# Edits to a nanobody against an AsnC/Lrp ligand binding domain protein

The surface covered by this nanobody comprised the target's amino terminus, a loop bearing a glutamate and a phenylalanine, charged side chains on two strands, and a proline-containing loop leading into a helix. The target was a transcription regulator AsnC/Lrp ligand binding domain-containing protein from Thermofilaceae, possibly represented by a single domain.

Target sequence: MSEKITVYILVNTQVGKEDEVLKAIRSMEFVEEAYVVYGEFDIIAKLKLPALELLEQAVSNIRKMGGVTKTSTLITSSR

Starting nanobody sequence: QVQLQESGGGLVQPGGSLRLSCAASGSISSFNSVGWYRQPPGKQREWVATIFRSGSTVYADSVKGRFAISRDNAKNTVYLQMNDLKPEDTAVYYCNAHLYGVDSWGQGTQVTVSS

Here is the predicted structure of the unmutated complex.
């Protein structure tokens, strides 16, 4: 059976906006889990998409959130 | 684990309509999403439509305006209304329910669109 597509989106935020952005990301229909992290990015989000054609909409929705400064998208391989 | 059973498939002429049902053994409203996929003959399974817990819906471009997904929580059933059916809609249609990284799948129902 075909499986949904797993995508990780790495997010940077304005200083002090991490919790606000995390809460908004966690409310998205496609998001399974998300965490504030340390390192180059501030937040990692795991998304499950029914199809890859929905990725642009998901990324756009995150980019539009107040406090989001950068996103980076990792699409998992089937391997 | 929830069991899903599809029904409502069959043979229909182009331009016709069918309504597929996906009945769940448990509460359908507790899933993050419930959706329909289809596998055309000799092709990979493809996504068709999804309804989220919130009631929001999303559709594949190939079916927008012709198919409508809906949910009846009291009956623990998700529907796919298929209108203006075309030969390329011929496939086995599968129901999927998703909760926190776990997917449940039905056994599938055959839809054949042929003159």

All structures and changes in binding described here came from computation, and none was measured. Residues were numbered sequentially along each chain, without an antibody numbering scheme.

In the starting model, the binder's framework residue Trp47 lay against target Pro50, Ala51, Glu53 and Leu54, while its Tyr37 hydrogen-bonded to target Lys4. Of the binder's complementarity-determining regions (CDRs), CDR2 met target Glu29 and Phe30, and CDR3 met Lys4 and Glu32. A script chose the edits, applying each trial to the best design so far.

## CDR3 and CDR2 at target Lys4, Glu29 and Glu32

Trial 1 changed binder glycine 101 to phenylalanine, an edit predicted to be strongly affinity-reducing. The backbone of this CDR3 glycine had hydrogen-bonded to target Glu32. The variant could not be placed reliably on the target, so its contacts were unknown, but a side chain may have disturbed a loop shape that suited glycine.

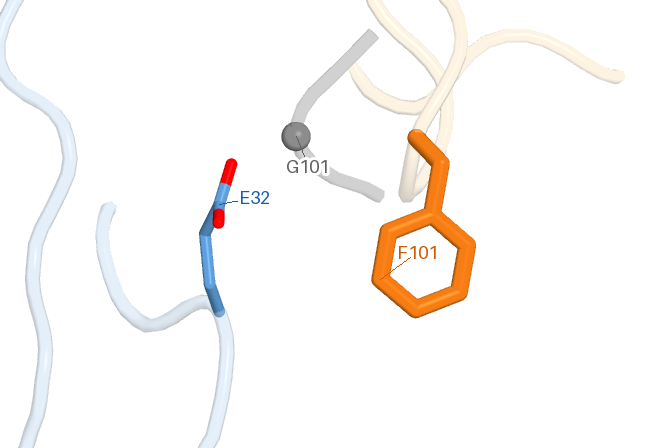
Glycine 101 to phenylalanine, overlaid on the earlier pose, with the old residue in gray, the new one in orange and target Glu32 in blue. Dashes in these pictures mark polar contacts in a single prediction; the description keeps to bonds found in a majority of the models.

In trial 2, the expected effect of changing binder glycine 101 to valine was much weaker binding. No dependable arrangement emerged to show whether the bond to target Glu32 survived. Valine branches close to the backbone and restricts its angles, which may have been costly here.

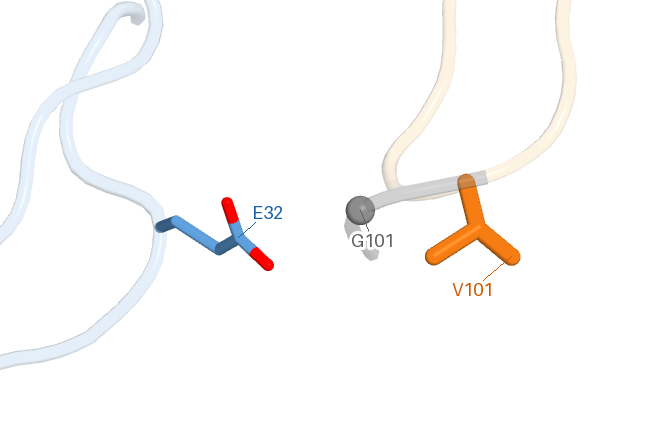
Glycine 101 to valine, shown with target Glu32.

Trial 3, binder aspartate 103 to phenylalanine, rendered the nanobody far less potent in predicted binding. This CDR3 aspartate had only grazed target Lys4, and the variant's placement was uncertain. An acidic group may have suited the lysine's surroundings better than a hydrophobic ring.

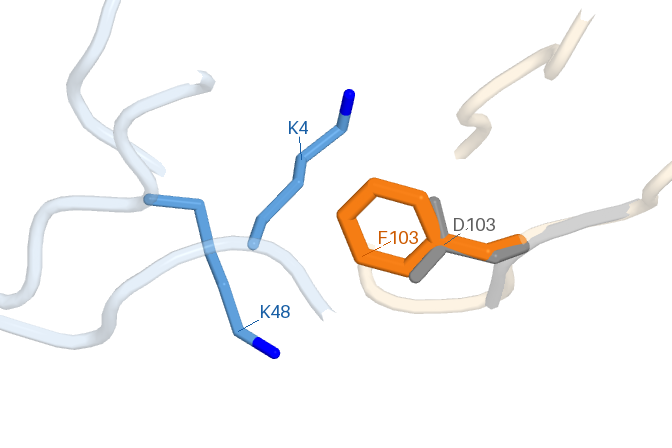
Aspartate 103 to phenylalanine, overlaid on the earlier pose beside target Lys4 and Lys48.

In trial 4, threonine 50 to lysine and glycine 101 to alanine, applied together to the binder, yielded looser modelled binding. Binder Thr50, in CDR2, had lightly touched target Pro50, while the glycine had bonded to target Glu32. The new contacts could not be established, and neither edit could be blamed alone.

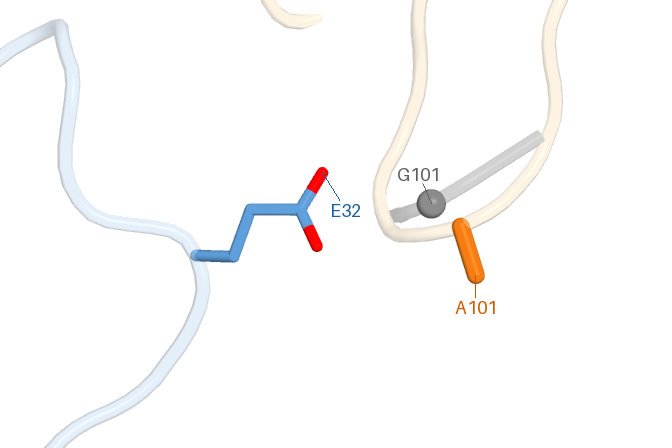
Glycine 101 to alanine, superimposed on the earlier pose near target Glu32.

Trial 5 combined phenylalanine 52 to glycine with serine 54 to alanine in CDR2, leaving a binder predicted to be weaker. The phenylalanine had rested against target Glu29 and Phe30, and the serine had hydrogen-bonded to Glu29. Losing either the ring or the hydroxyl could have mattered, but the variant had no trustworthy placement.

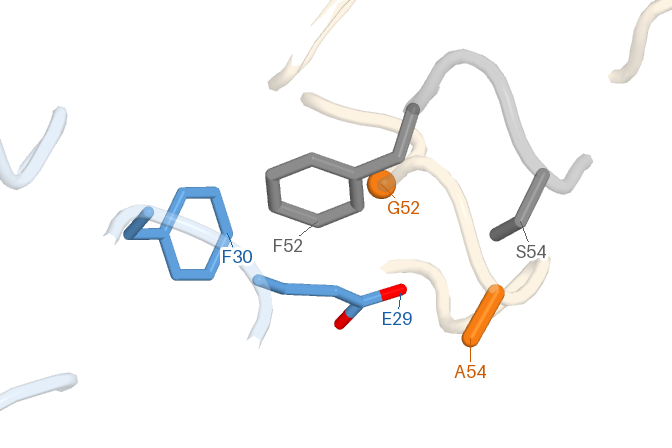
Phenylalanine 52 to glycine and serine 54 to alanine, with target Glu29 and Phe30.

Trial 6 paired binder serine 54 to asparagine with histidine 98 to arginine and was computed to be strongly affinity-reducing. The serine had bonded to target Glu29, while the CDR3 histidine had contacted target Lys4 and hydrogen-bonded to Glu32. Nearby target lysines might have repelled arginine, although the new geometry was unresolved and the edits were not separated.

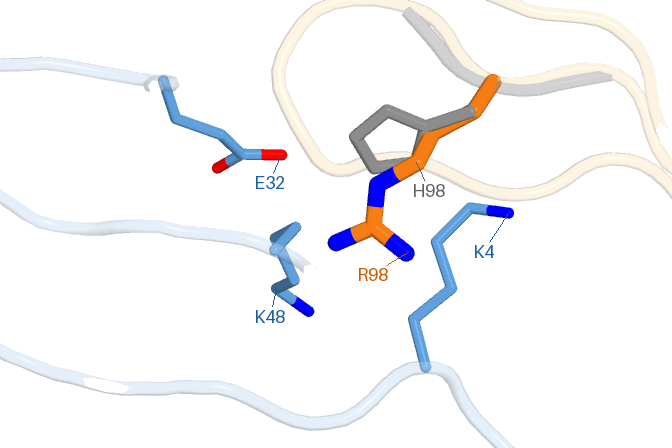
Histidine 98 to arginine, overlaid on the earlier pose with target Lys4, Glu32 and Lys48.

In trial 7, the predicted effect of changing binder aspartate 103 to tyrosine was weaker binding. What replaced the slight contact with target Lys4 could not be determined. The penalty was smaller than with phenylalanine, perhaps because the hydroxyl retained some polarity. The starting nanobody remained the best design so far.

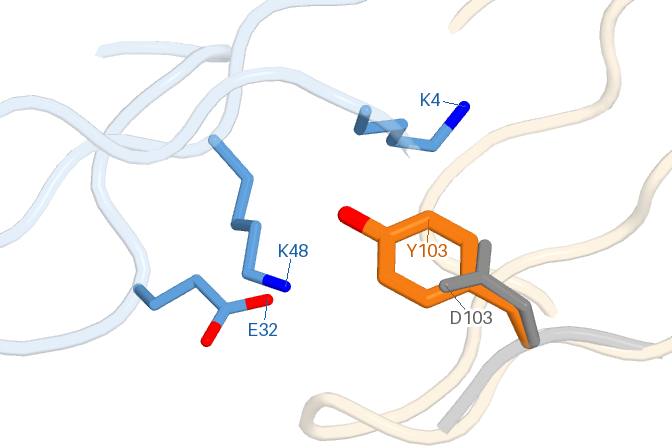
Aspartate 103 to tyrosine, superimposed on the earlier pose with target Lys4, Glu32 and Lys48.

Trial 8, tyrosine 100 to proline in CDR3, rendered the binder more potent in modelled binding. The tyrosine had scarcely reached target Glu32, whereas the proline sat against it. Removing the bulky aromatic ring or restraining the backbone may have helped the loop fit. The edit was carried forward.

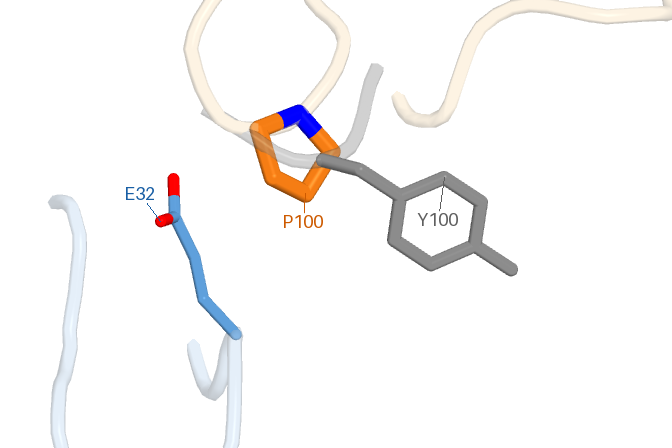
Tyrosine 100 to proline, shown with target Glu32.

In trial 9, changing binder proline 100 to lysine yielded predicted binding about equivalent to that of the best design so far. The lysine made only marginal contact with target Glu32, despite their opposite charges. Binder His98 and Gly101 gained contacts with that glutamate, and binder Asp103 formed a salt bridge with target Lys48, while binder Arg45 lost a backbone hydrogen bond to target Ser2. These shifts may have balanced out, and proline was retained.

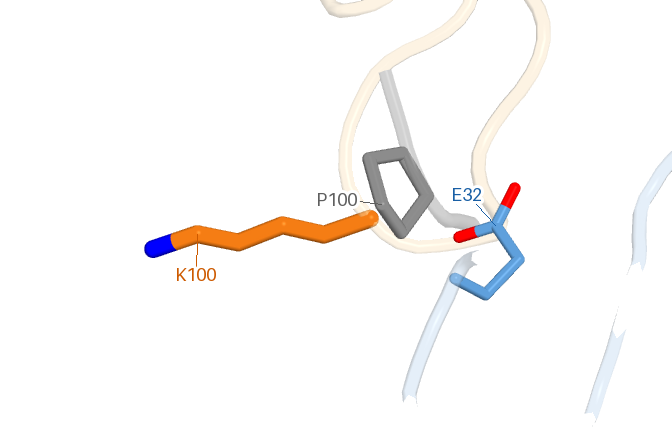
Proline 100 to lysine, shown with target Glu32.

## The CDRs around target Lys4 and Phe30

Trial 10, serine 33 to aspartate in CDR1, left a binder predicted to be about equally good. A glancing contact with target Lys4 became a salt bridge, but binder Asp103 stopped resting against that lysine, and binder Arg45 lost its backbone bond to target Ser2. The new charge pair may merely have offset those losses and the cost of shedding water. Serine was kept.

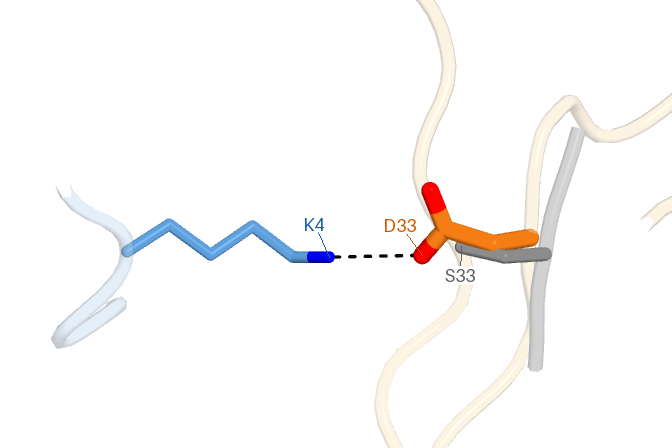
Serine 33 to aspartate, shown with target Lys4.

Trial 11 changed binder histidine 98 to tryptophan and was computed to be affinity-enhancing. The histidine had lain against target Lys4 and Lys48 and hydrogen-bonded to Glu32. Tryptophan gave up that bond but spread across Lys4, Phe30, Glu32 and Lys48, suggesting that a broad ring suited the phenylalanine and the hydrocarbon stems of the charged residues.

Elsewhere, binder Asn32 and Ser54 gained hydrogen bonds with target Glu29, and binder Thr50 settled against target Pro50. Binder Arg45, Ser56 and Asp103 lost contacts with target Ser2, Glu29 and Lys4, respectively. Trp98 was carried forward alongside Pro100.

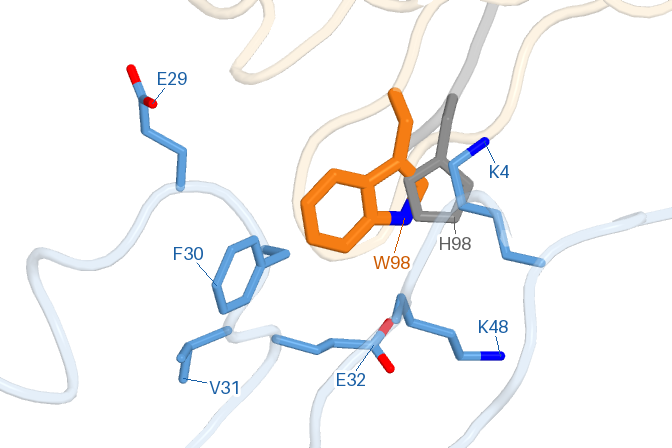
Histidine 98 to tryptophan, with target Lys4, Glu29, Phe30, Val31, Glu32 and Lys48.

In trial 12, the expected effect of binder asparagine 96 to leucine together with proline 100 to methionine was much weaker binding. These CDR3 residues had supplied a hydrogen bond to target Lys4 and a close contact with Glu32, respectively. Leucine's side chain could not form that bond, but the variant was not reliably positioned and either edit could have been responsible.

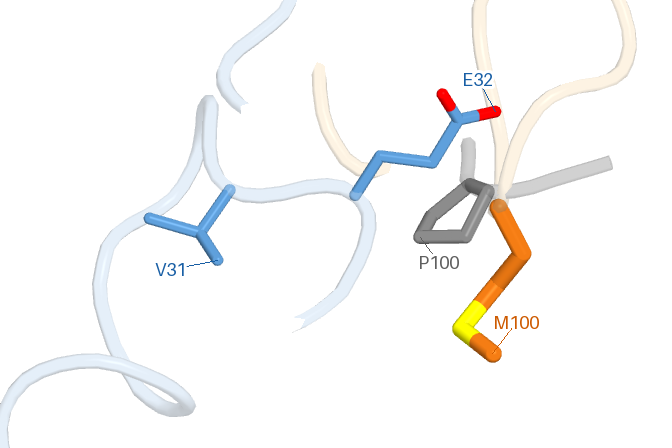
Proline 100 to methionine, overlaid on the earlier pose with target Val31 and Glu32.

Trial 13, binder phenylalanine 52 to alanine, rendered the nanobody less potent in predicted binding. Alanine still met target Glu29 but no longer reached Phe30. Binder Thr50 gained contact with Phe30, apparently a poor substitute for an aromatic partner. Phenylalanine was retained.

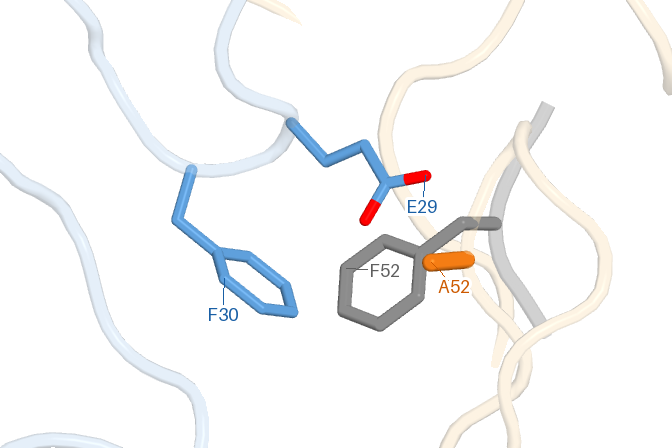
Phenylalanine 52 to alanine, with target Glu29 and Phe30.

In trial 14, glycine 101 to asparagine, applied to this binder, yielded looser computed binding. Both residues only skimmed target Glu32. Binder Tyr37 gained a hydrogen bond to target Lys4, but binder Asn32, Thr50 and Asp103 lost interactions with target Glu29, Pro50 and Lys4, respectively. These scattered losses suggested that replacing glycine altered how the nanobody sat, and the edit was dropped.

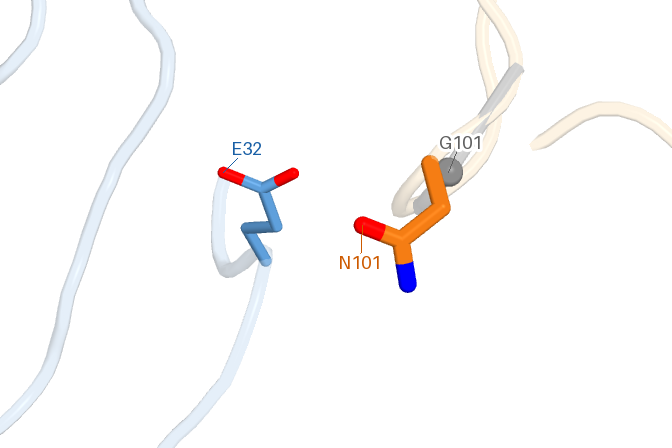
Glycine 101 to asparagine, shown with target Glu32.

## The target's Glu29 loop, amino terminus and Leu54 helix

Trial 15, asparagine 32 to lysine in CDR1, left a binder of about equal predicted strength. The asparagine had hydrogen-bonded to the backbone of target Glu29. Lysine instead lay along Glu29 and bonded to the backbones of target Met28 and Val31. This gain may have been cancelled as binder Thr50 lost its contact with target Pro50 and binder Ser54 its backbone bond to Glu29. Asparagine was kept.

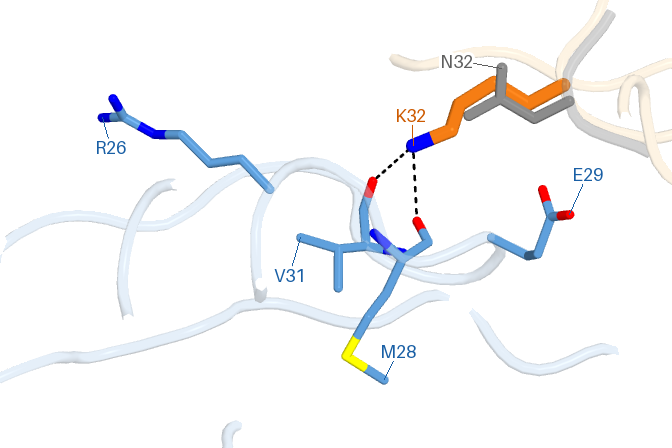
Asparagine 32 to lysine, with target Arg26, Met28, Glu29 and Val31.

Trial 16 changed binder aspartate 103 to leucine, an edit modelled as strongly affinity-reducing. In the best design so far, the aspartate touched and hydrogen-bonded to target Ser2 and formed a salt bridge with Lys4. The variant gave no dependable complex. Leucine has a similar branched shape but no polar group, so the result pointed to a preference for polarity or charge.

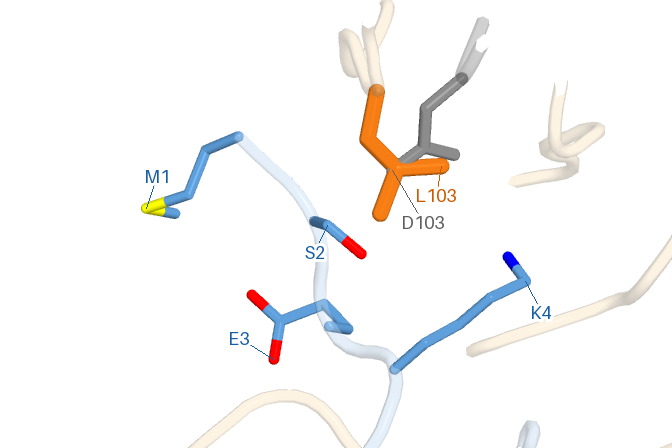
Aspartate 103 to leucine, overlaid on the earlier pose with target Met1, Ser2, Glu3 and Lys4.

In trial 17, the predicted effect of binder serine 33 to threonine together with valine 58 to lysine was stronger binding. Threonine kept the faint contact with target Lys4 and also brushed Glu29 and Pro50. In CDR2, lysine rested on target Leu54 as valine had, presumably through its hydrocarbon stem.

Binder Asn32 gained close contact with target Glu29, and binder Gly101 regained its backbone bond to target Glu32. Binder Asp103 traded its salt bridge with target Lys4 for simple contact. Binder Asp61 also no longer sat close to target Glu53, which may have eased repulsion between the acids. Both edits were carried forward, with their separate contributions unknown.

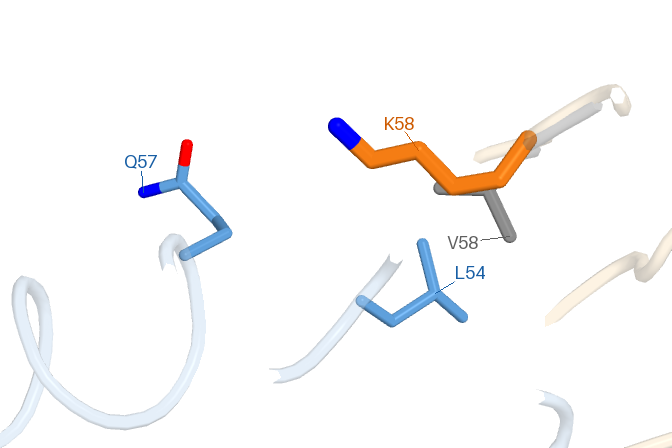
Valine 58 to lysine, with target Leu54 and Gln57.

Trial 18 combined asparagine 32 to lysine with valine 102 to tyrosine, rendering the binder far less potent in computed binding. Lysine stayed against target Glu29 but exchanged the bond to its backbone for bonds to those of Arg26, Met28 and Val31. Neither residue at CDR3 position 102 touched the target consistently. Binder Arg53 lost its backbone bond to Glu29, binder Asp61 again approached target Glu53, and binder Asp103 reverted to a salt bridge with target Lys4. These contacts did not readily explain so large a decline, and both edits were dropped.

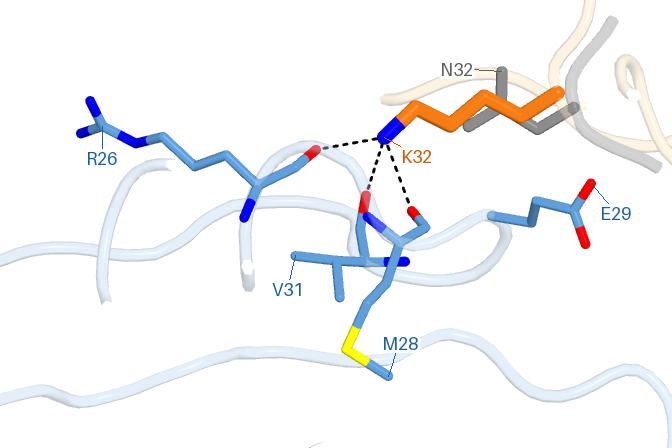
Asparagine 32 to lysine, drawn beside target Arg26, Met28, Glu29 and Val31.

In trial 19, asparagine 32 to lysine, applied alone to the best design so far, yielded a binder predicted to be looser. Lysine again lay along target Glu29 and bonded to the backbones of Met28 and Val31 instead, while binder Arg53 and Gly101 lost backbone bonds to target Glu29 and Glu32, respectively. An edit that had been neutral was thus unfavorable once the binder carried Thr33 and Lys58. The milder decline than in trial 18 suggested that Tyr102 had added to the loss there.

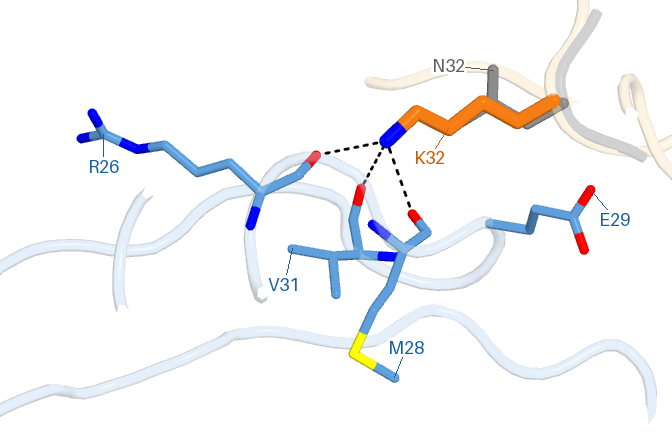
Asparagine 32 to lysine, shown among target Arg26, Met28, Glu29 and Val31.

## The interface as a whole

The best design overall came from trial 17 and carried serine 33 to threonine, valine 58 to lysine, histidine 98 to tryptophan and tyrosine 100 to proline. Its predicted binding was far better than that of the starting nanobody, and its interface was modelled with moderate confidence.

Final nanobody sequence: QVQLQESGGGLVQPGGSLRLSCAASGSISSFNTVGWYRQPPGKQREWVATIFRSGSTKYADSVKGRFAISRDNAKNTVYLQMNDLKPEDTAVYYCNAWLPGVDSWGQGTQVTVSS

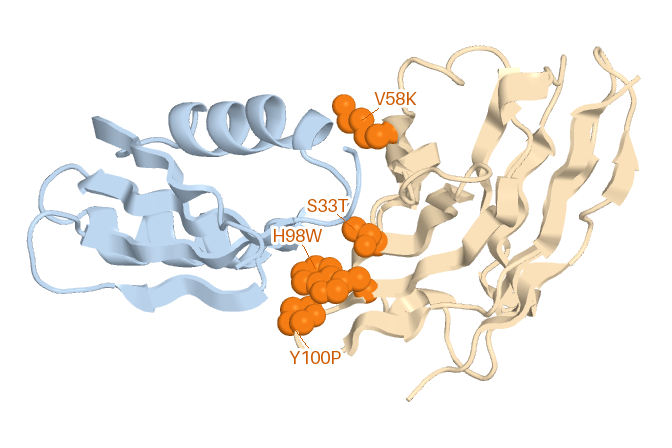
The final complex, with the target in pale blue, the binder in pale orange and side chains that differ from the start as orange spheres.

The predictions favored aromatic side chains at binder positions 52 and 98, with Phe52 against target Glu29 and Phe30, and Trp98 across Phe30, Glu32 and Lys48. In the unedited framework, binder Tyr37 and Trp47 covered the region around target Pro50, and binder Arg45 paired with target Glu3. Hydrogen bonds ran from binder Asn32, Arg53 and Ser54 to target Glu29, and from binder Asn96 to target Lys4.

In the binder's CDR3, the models preferred glycine at 101, whose backbone met target Glu32, and aspartate at 103 beside target Lys4. Proline was favored over tyrosine at 100, although lysine served about as well. Binder Thr33 and Lys58 were supported only as a pair.

The predictions argued against adding a side chain at binder position 101, placing a hydrophobic or aromatic residue at 103, or removing the ring at 52. They also gave no advantage to aspartate at 33 or lysine at 32, whose new salt bridge or hydrogen bonds came with lost contacts elsewhere.